Client: The target is a DUF4429 domain-containing protein from Microcella, possibly a single domain of it: MTDTTTAKGVNGSVSFDGQLVTITRKGIGNKGAKTIPLRSIGGVQIRPATMLVNGFLALSVSGEVGRSSGGVGRLQDAANDENAVIFTKKQSADFEAFRDAVLAQL

The starting nanobody, numbered sequentially, is: QVKLEESGGGLVQAGGSLRLSCAASGSTSSLALMGWFRQAPGKEREFVADIDLFDGSTYYADSVKGRFTIYRDNYKNTVYLQMNSLKPEDTAVYYCNANGLGTLEQYWGQGTQVTVSS

The predicted pose of the binder on its target:
């Protein structure tokens, strides 16, 4: 059986069912879910969380050339990146499991 | 630019109850997650409970499940922790914590003391 791996963060969540990644974002004015086929994912990056500063997971998505790159060292950029989800230290293990699940299928 | 102010702490006998309040002020429309940590003397600060301000889902540390309830006031940017069946090991400074959508930095209150006597 194929399991779905899910991680819930501060400003949204990610899930992976073996074929599709879904990003769900919270916020004012928007948002629903963005569904991305595995083939369109170029990478998954994590910046670790500490007790005082949240981390993030960012997806590199094919066909989105010209987007500001997530993970360029500016934390505010990650908070506003539609392909990134912010997480607390308590939430970190779920995001690491998500990254590992996706990377194992790339 | 969010400030958190805790209240409701005090001295209570084991088996008793207290309700903590955390009021958020400032740029509160972007808050996404609010909750409580606690720190006993000589120990590291530990997670107690939190609530997602968008969908209302809650999460509790195992040590408090079934005894503590977190909930919010939708109009006042205030989160409450109802603490029932208190034990001496619940004695700690309780800190409010908040996380917003627009920053990776967290917000913390100054803490309120809870003392549970046997």
């Amino acid at each position: 059986m194929t399991d779905t791996t899910t991680a819930k963060g501060v400003n949204g969540s990610v899930s992976f069912d073996g074929q599709l990644v879904t990003i769900t974002r919270k916020g004012i004015g928007n948002k629903g879910a963005k569904t991305i086929p595995l083939r369109s994912i170029g990478g998954v990056q994590i910046r670790p969380a500490t007790m005082l500063v949240n981390g993030f997971l960012a997806l590199s998505v094919s066909g989105e050339v010209g987007r500001s790159s997530g993970g360029v060292g500016r934390l505010q950029d990650a908070a506003n990146d539609e392909n990134a989800v912010i997480f607390t230290k308590k939430q970190s293990a779920d995001f690491e499991a998500f990254r590992d699940a996706v990377l194992a299928q790339l | 630019q969010v400030k958190l102010e805790e209240s409701g702490g005090g001295l209570v006998q084991a088996g008793g109850s207290l309700r903590l309040s955390c009021a958020a002020s400032g740029s509160t429309s972007s808050l996404a997650l609010m909750g409580w940590f606690r720190q006993a003397p000589g120990k590291e600060r530990e997670f107690v409970a939190d609530i997602d301000l968008f969908d209302g889902s809650t999460y509790y540390a195992d040590s408090v499940k079934g005894r503590f309830t977190i909930y919010r006031d939708n109009y006042k940017n205030t989160v409450y922790l109802q603490m029932n069946s208190l034990k001496p090991e619940d004695t700690a400074v309780y800190y409010c914590n908040a996380n917003g959508l627009g920053t990776l930095e967290q917000y913390w209150g100054q803490g309120t003391q809870v003392t549970v006597s046997s």

Consultant: Every structure and outcome here is a prediction, with no binding measurements behind it.

Client: What does Leu101→Pro/Leu104→Ile do in the first round?

Consultant: The modelled interface deteriorates sharply. In the starting design, our reference, CDR3's Leu101 touches target Asn11, while Leu104 lies against target Asn54, Leu75 and Ile86 and makes backbone hydrogen bonds with Asn54. The variant has no reliable placement, so its contacts are unknown. Proline may distort the loop.

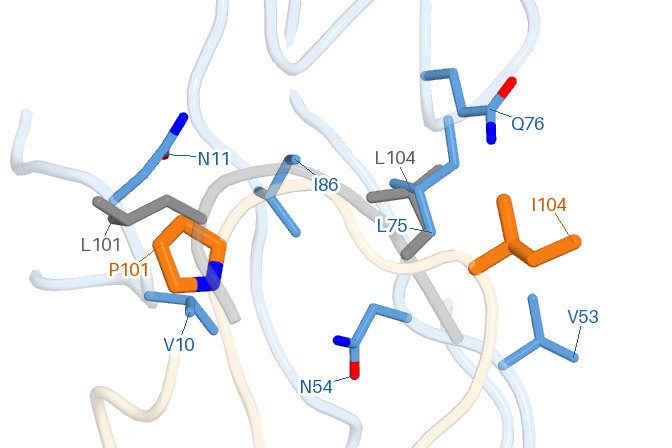
Leu101→Pro/Leu104→Ile near target Asn11, Asn54 and Ile86, with old side chains gray, new ones orange and target residues blue. Here and below, any dashes link polar atoms that lie close in one sampled model; the text follows the consensus of the predictions, so the two can differ.

Client: And Phe54→Ile/Gly100→His?

Consultant: It is predicted to bind worse. In CDR2, Phe54 covers target Lys26 and Gly27, but isoleucine reaches only Lys26. CDR3's His100 just grazes target Val10, as glycine did. Binder Trp108 gains contact with target Met51, while binder Gln106 loses its hydrogen bond there. Either substitution could be responsible.

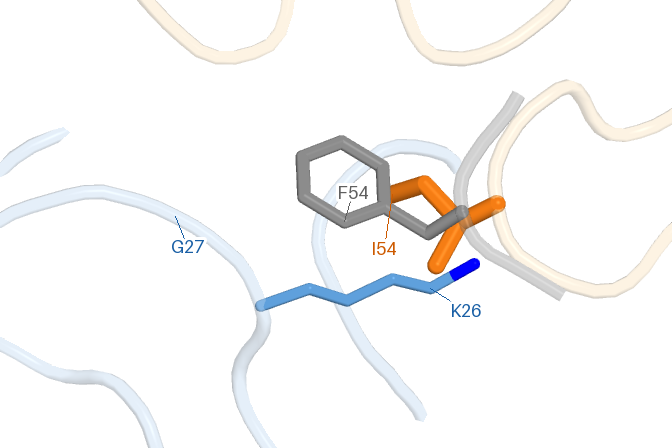
Phe54→Ile beside target Lys26 and Gly27.

Client: How about Asp50→Asn/Leu104→Tyr?

Consultant: That pair is computed to be strongly unfavorable, with no dependable binding geometry. Asparagine removes the charge that CDR2's Asp50 uses in a salt bridge with target Lys90, and tyrosine brings a hydroxyl to Leu104's largely nonpolar site. Both are plausible costs.

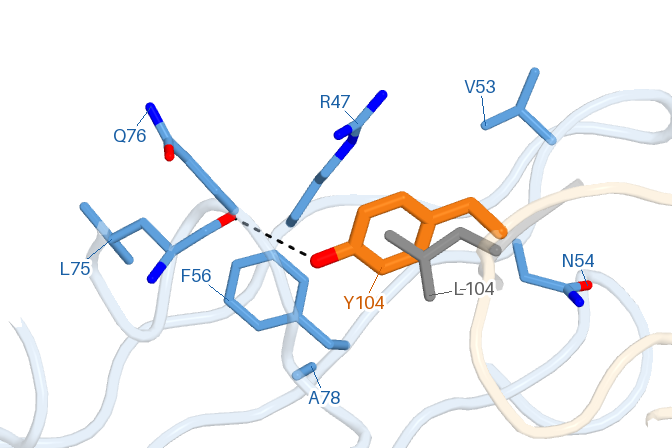
Leu104→Tyr near target Asn54, Phe56 and Leu75.

Client: What comes of Gly100→Leu/Gly102→Tyr in CDR3?

Consultant: The modelled interface improves, and this becomes the reference. The glycines skim target Val10 and Ala79, respectively; Leu100 adds a faint touch on Ile86, and Tyr102 on Gly27 and Asn80. Binder Trp108 meets target Met51, and binder Gln106 shifts its hydrogen bond from the target backbone at Met51 to Thr50. Replacing flexible glycines may also steady the loop.

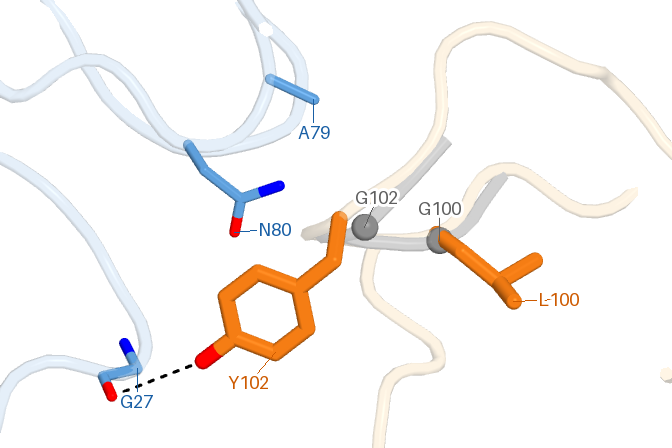
Gly100→Leu/Gly102→Tyr with target Gly27, Ala79 and Asn80.

Client: And Tyr102→His/Gln106→Val on top of that?

Consultant: The design is predicted to bind better, so both substitutions enter the reference. His102 only brushes target Ala79 and Asn80, no longer reaching Gly27. At CDR3 position 106, valine gives up glutamine's hydrogen bonds to target Thr50 and Asn54, keeps the backbone pairing with Leu52, and nestles against Met51, Leu52 and Val53. Framework Arg45 also reaches target Met51. Nonpolar contact probably suits this greasy loop, though valine's share isn't isolated.

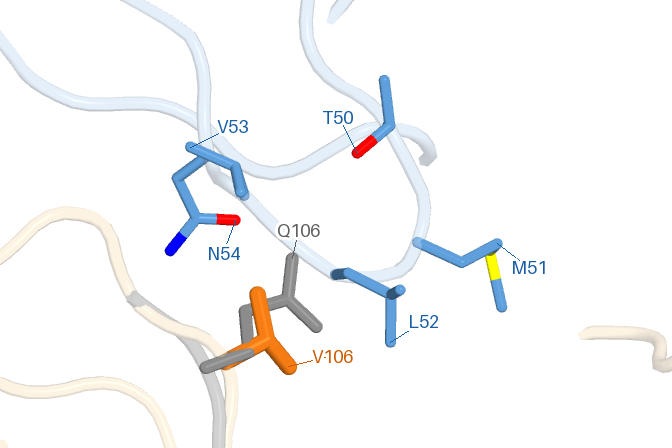
Gln106→Val against target Met51, Leu52 and Val53.

Client: Where does Leu33→Tyr/Val106→Asn lead?

Consultant: To a large deterioration of the modelled interface. In CDR1, Leu33 lightly touches target Val10, Thr88 and Gln91, whereas tyrosine leans on Val10 alone. Asn106 hydrogen-bonds to target Asn54 and the Met51 backbone, but loses valine's nonpolar contact with Met51 and Val53. The polar bonds seem a poor exchange, although Tyr33 may contribute.

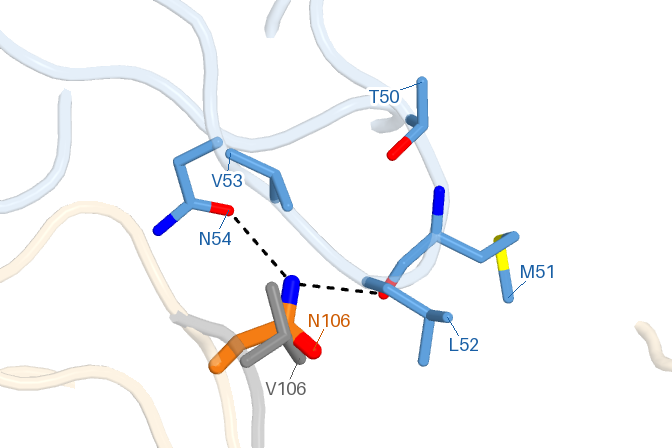
Val106→Asn along target Met51 to Asn54.

Client: What about Phe54→Tyr/Val106→Gly?

Consultant: It is predicted to bind much worse. Binder Tyr54 rests on target Lys26 just as phenylalanine does. Gly106 retains the backbone pairing with target Leu52 but has no side chain to cover Met51, Leu52 and Val53, which looks like the main cost.

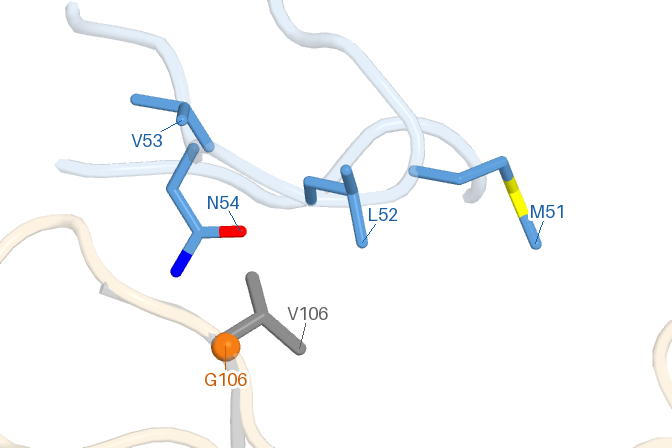
Val106→Gly beside target Met51, Leu52 and Val53.

Client: How does Leu33→Gly/Tyr59→Glu fare?

Consultant: The modelled interface is essentially unchanged in quality, and the reference stays. Gly33 drops leucine's light contacts, and binder Arg45 leaves target Met51. In CDR2, Tyr59 lies against target Lys90, while glutamate forms a salt bridge with it. These changes may be minor, or may cancel.

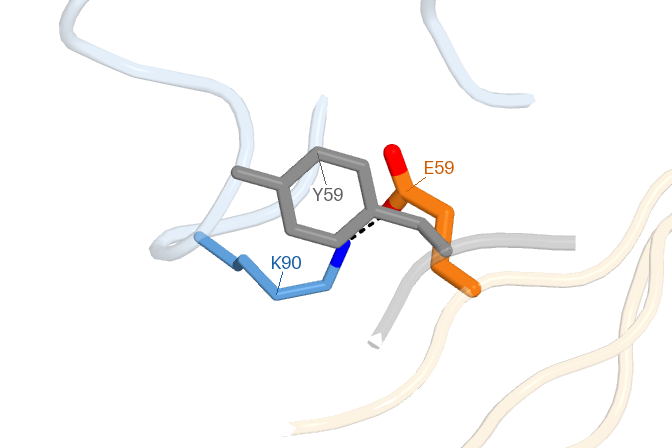
Tyr59→Glu next to target Lys90.

Client: And Asp50→Trp/Leu104→Ile?

Consultant: The combination is computed to be unfavorable. Trp50 trades the salt bridge with target Lys90 for contact with Thr88 and Lys90. Ile104 keeps the backbone bond to target Asn54 but misses Phe56 and Leu75, which leucine reaches in the reference, perhaps because isoleucine branches closer to the backbone. Binder Ser57 also loses its hydrogen bond to target Lys8.

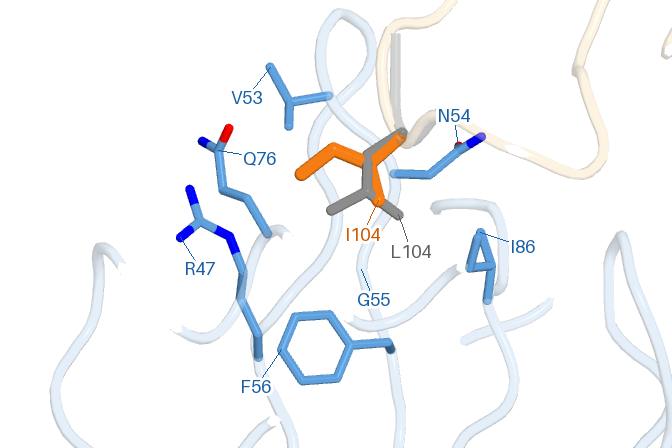
Leu104→Ile near target Asn54, Phe56 and Ile86.

Client: What happens with Tyr59→Asn/Leu104→Phe?

Consultant: It is predicted to bind about as well as the reference. Phe104 leaves target Val53 but adds Gly55, Ala78 and Ala79, so the site appears to accept a nonpolar ring. Asn59 hardly reaches target Lys90, and the binder's Asp50 salt bridge and Arg45 contact disappear, possibly offsetting any gain.

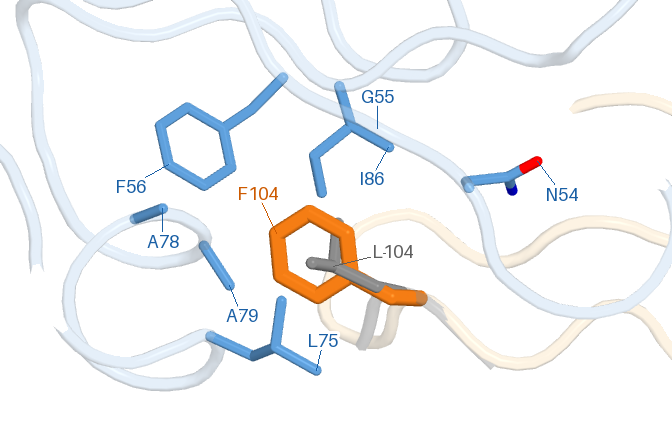
Leu104→Phe among target Phe56, Leu75, Ala78 and Ile86.

Client: What is the effect of Leu100→Pro/Val106→Ala?

Consultant: The modelled interface deteriorates. Pro100, like leucine, only skims target Val10. Ala106 keeps its backbone pairing and contact with target Leu52 but falls short of Met51 and Val53. That again suggests this position needs nonpolar bulk, though proline could also strain the loop.

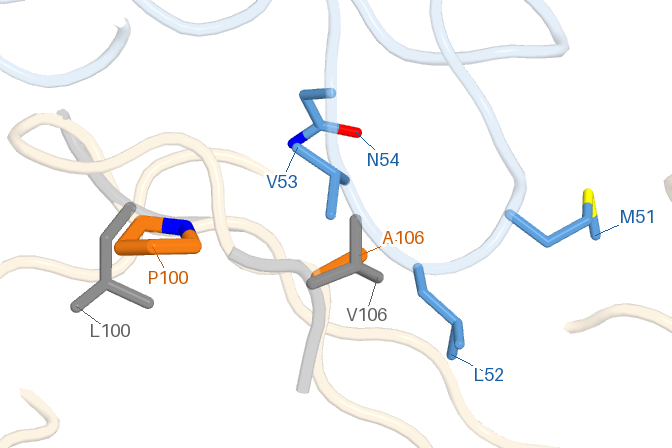
Leu100→Pro/Val106→Ala with target Met51, Leu52 and Val53.

Client: And Ala32→Leu/Tyr59→Lys?

Consultant: Binding is predicted to be worse. CDR1's Ala32 sits against target Val10; leucine also reaches Asn11, while binder Leu101 loses Asn11 and Lys26, perhaps crowded out. Lys59 only grazes target Lys90 and Asp94, bringing like charges together at Lys90, and binder Asp50 loses its salt bridge.

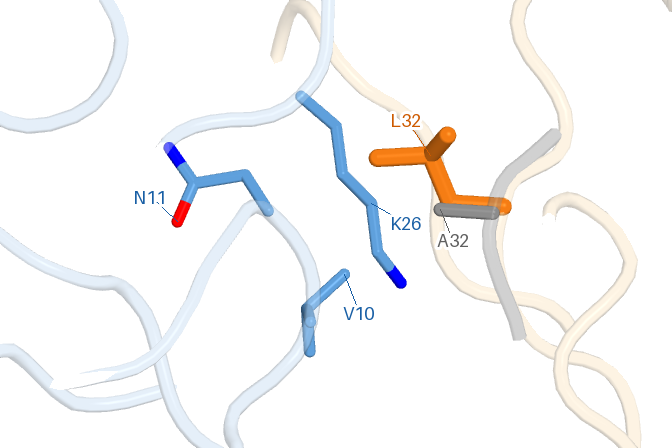
Ala32→Leu near target Val10, Asn11 and Lys26.

Client: How does Tyr59→Ser/Leu104→Phe compare?

Consultant: It is computed to be neutral. Phe104 again spreads across the target's nonpolar patch, Ser59 has little contact with target Lys90, and binder Leu101 picks up target Gly27. Asp50's salt bridge survives this time with no better result, so that bridge alone doesn't seem decisive.

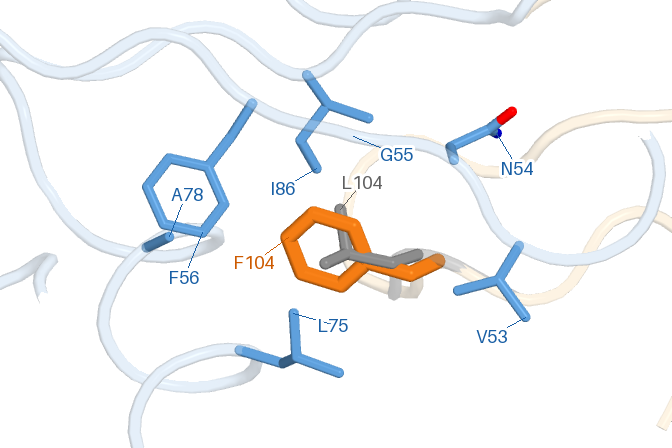
Leu104→Phe beside target Gly55, Phe56, Leu75 and Ile86.

Client: What does Leu33→Phe/Asp52→Asn do?

Consultant: The modelled interface deteriorates greatly. Phe33 settles on target Val10, leaving Thr88 and Gln91. CDR2's Asp52 forms salt bridges with target Lys8 and Lys26, whereas neutral asparagine makes no lasting contact, and binder Asp55 and Ser57 release Lys8 too. The charge probably organizes this cluster, but a ring at 33 also accompanied an earlier large loss.

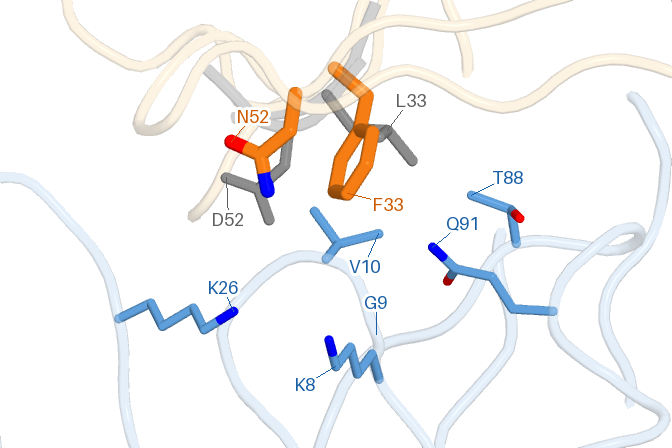
Leu33→Phe/Asp52→Asn near target Lys8, Val10 and Lys26.

Client: And Ala32→Gln/Tyr59→Phe?

Consultant: This is computed to be highly unfavorable. Gln32 touches target Val10 as alanine does, and Phe59 has less contact with target Lys90 than tyrosine. The contacts don't explain so large a drop. Since other designs tolerate losing Tyr59, I suspect the bulk at 32.

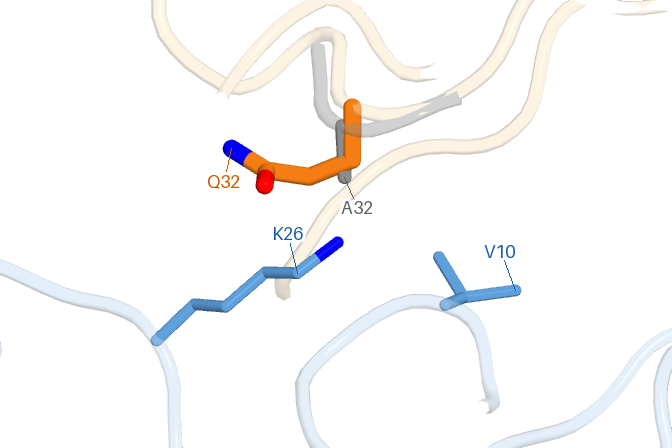
Ala32→Gln beside target Val10 and Lys26.

Client: What about Asp52→Glu/Leu101→Phe?

Consultant: The variant is predicted to bind worse. Phe101 keeps leucine's contacts with target Asn11 and Lys26 and adds Gly27. Glu52 preserves the salt bridges but no longer lies snugly against target Lys8, and binder Asp55 and Ser57 again lose that lysine. Length may matter here as well as charge.

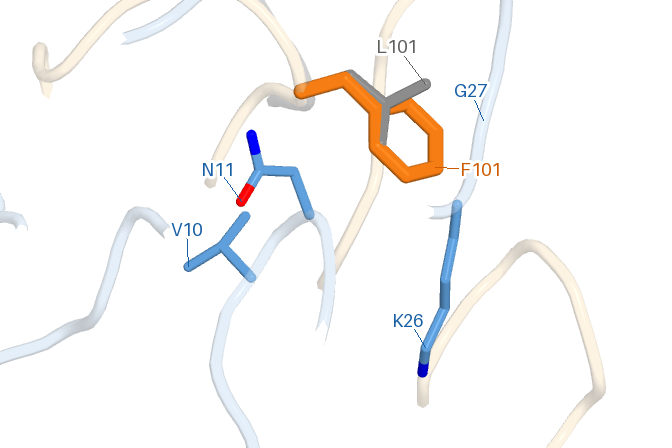
Leu101→Phe near target Asn11, Lys26 and Gly27.

Client: Which design is best overall?

Consultant: The round five reference, carrying Gly100→Leu/Gly102→His/Gln106→Val. It is predicted to bind better than the start, with a confidently modelled interface: QVKLEESGGGLVQAGGSLRLSCAASGSTSSLALMGWFRQAPGKEREFVADIDLFDGSTYYADSVKGRFTIYRDNYKNTVYLQMNSLKPEDTAVYYCNANLLHTLEVYWGQGTQVTVSS

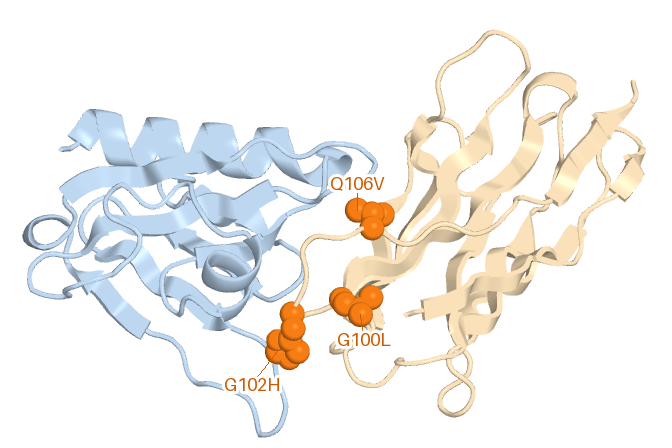
The final complex, with the target pale blue, the binder pale orange and side chains that differ from the start as orange spheres.

Client: So what does this target want from a binder?

Consultant: The predictions favor CDR3 backbone pairing with target Leu52 and Asn54, backed by nonpolar side chains. That means valine at binder 106 against target Met51, Leu52 and Val53, and leucine or phenylalanine at 104 against Phe56, Leu75 and Ile86. Framework Phe37, Arg45 and Trp108 surround target Met51, while binder Asn99 and Leu101 engage target Asn54 and Asn11, respectively. Leu100 and His102 belong to the favored design despite little direct contact.

They also favor an acidic CDR2, with Asp52 and Asp55, helped by Ser57, holding target Lys8, Asp52 also meeting Lys26, and Asp50 facing Lys90. Binder position 59 appears tolerant of glutamate or small polar residues.

Because substitutions come in pairs, the cautions are inferences. The predictions disfavor small or polar residues at binder 106, isoleucine or tyrosine at 104, enlarging Ala32, rings at 33, replacing Asp50 or Asp52, lysine at 59, and proline at 100 or 101.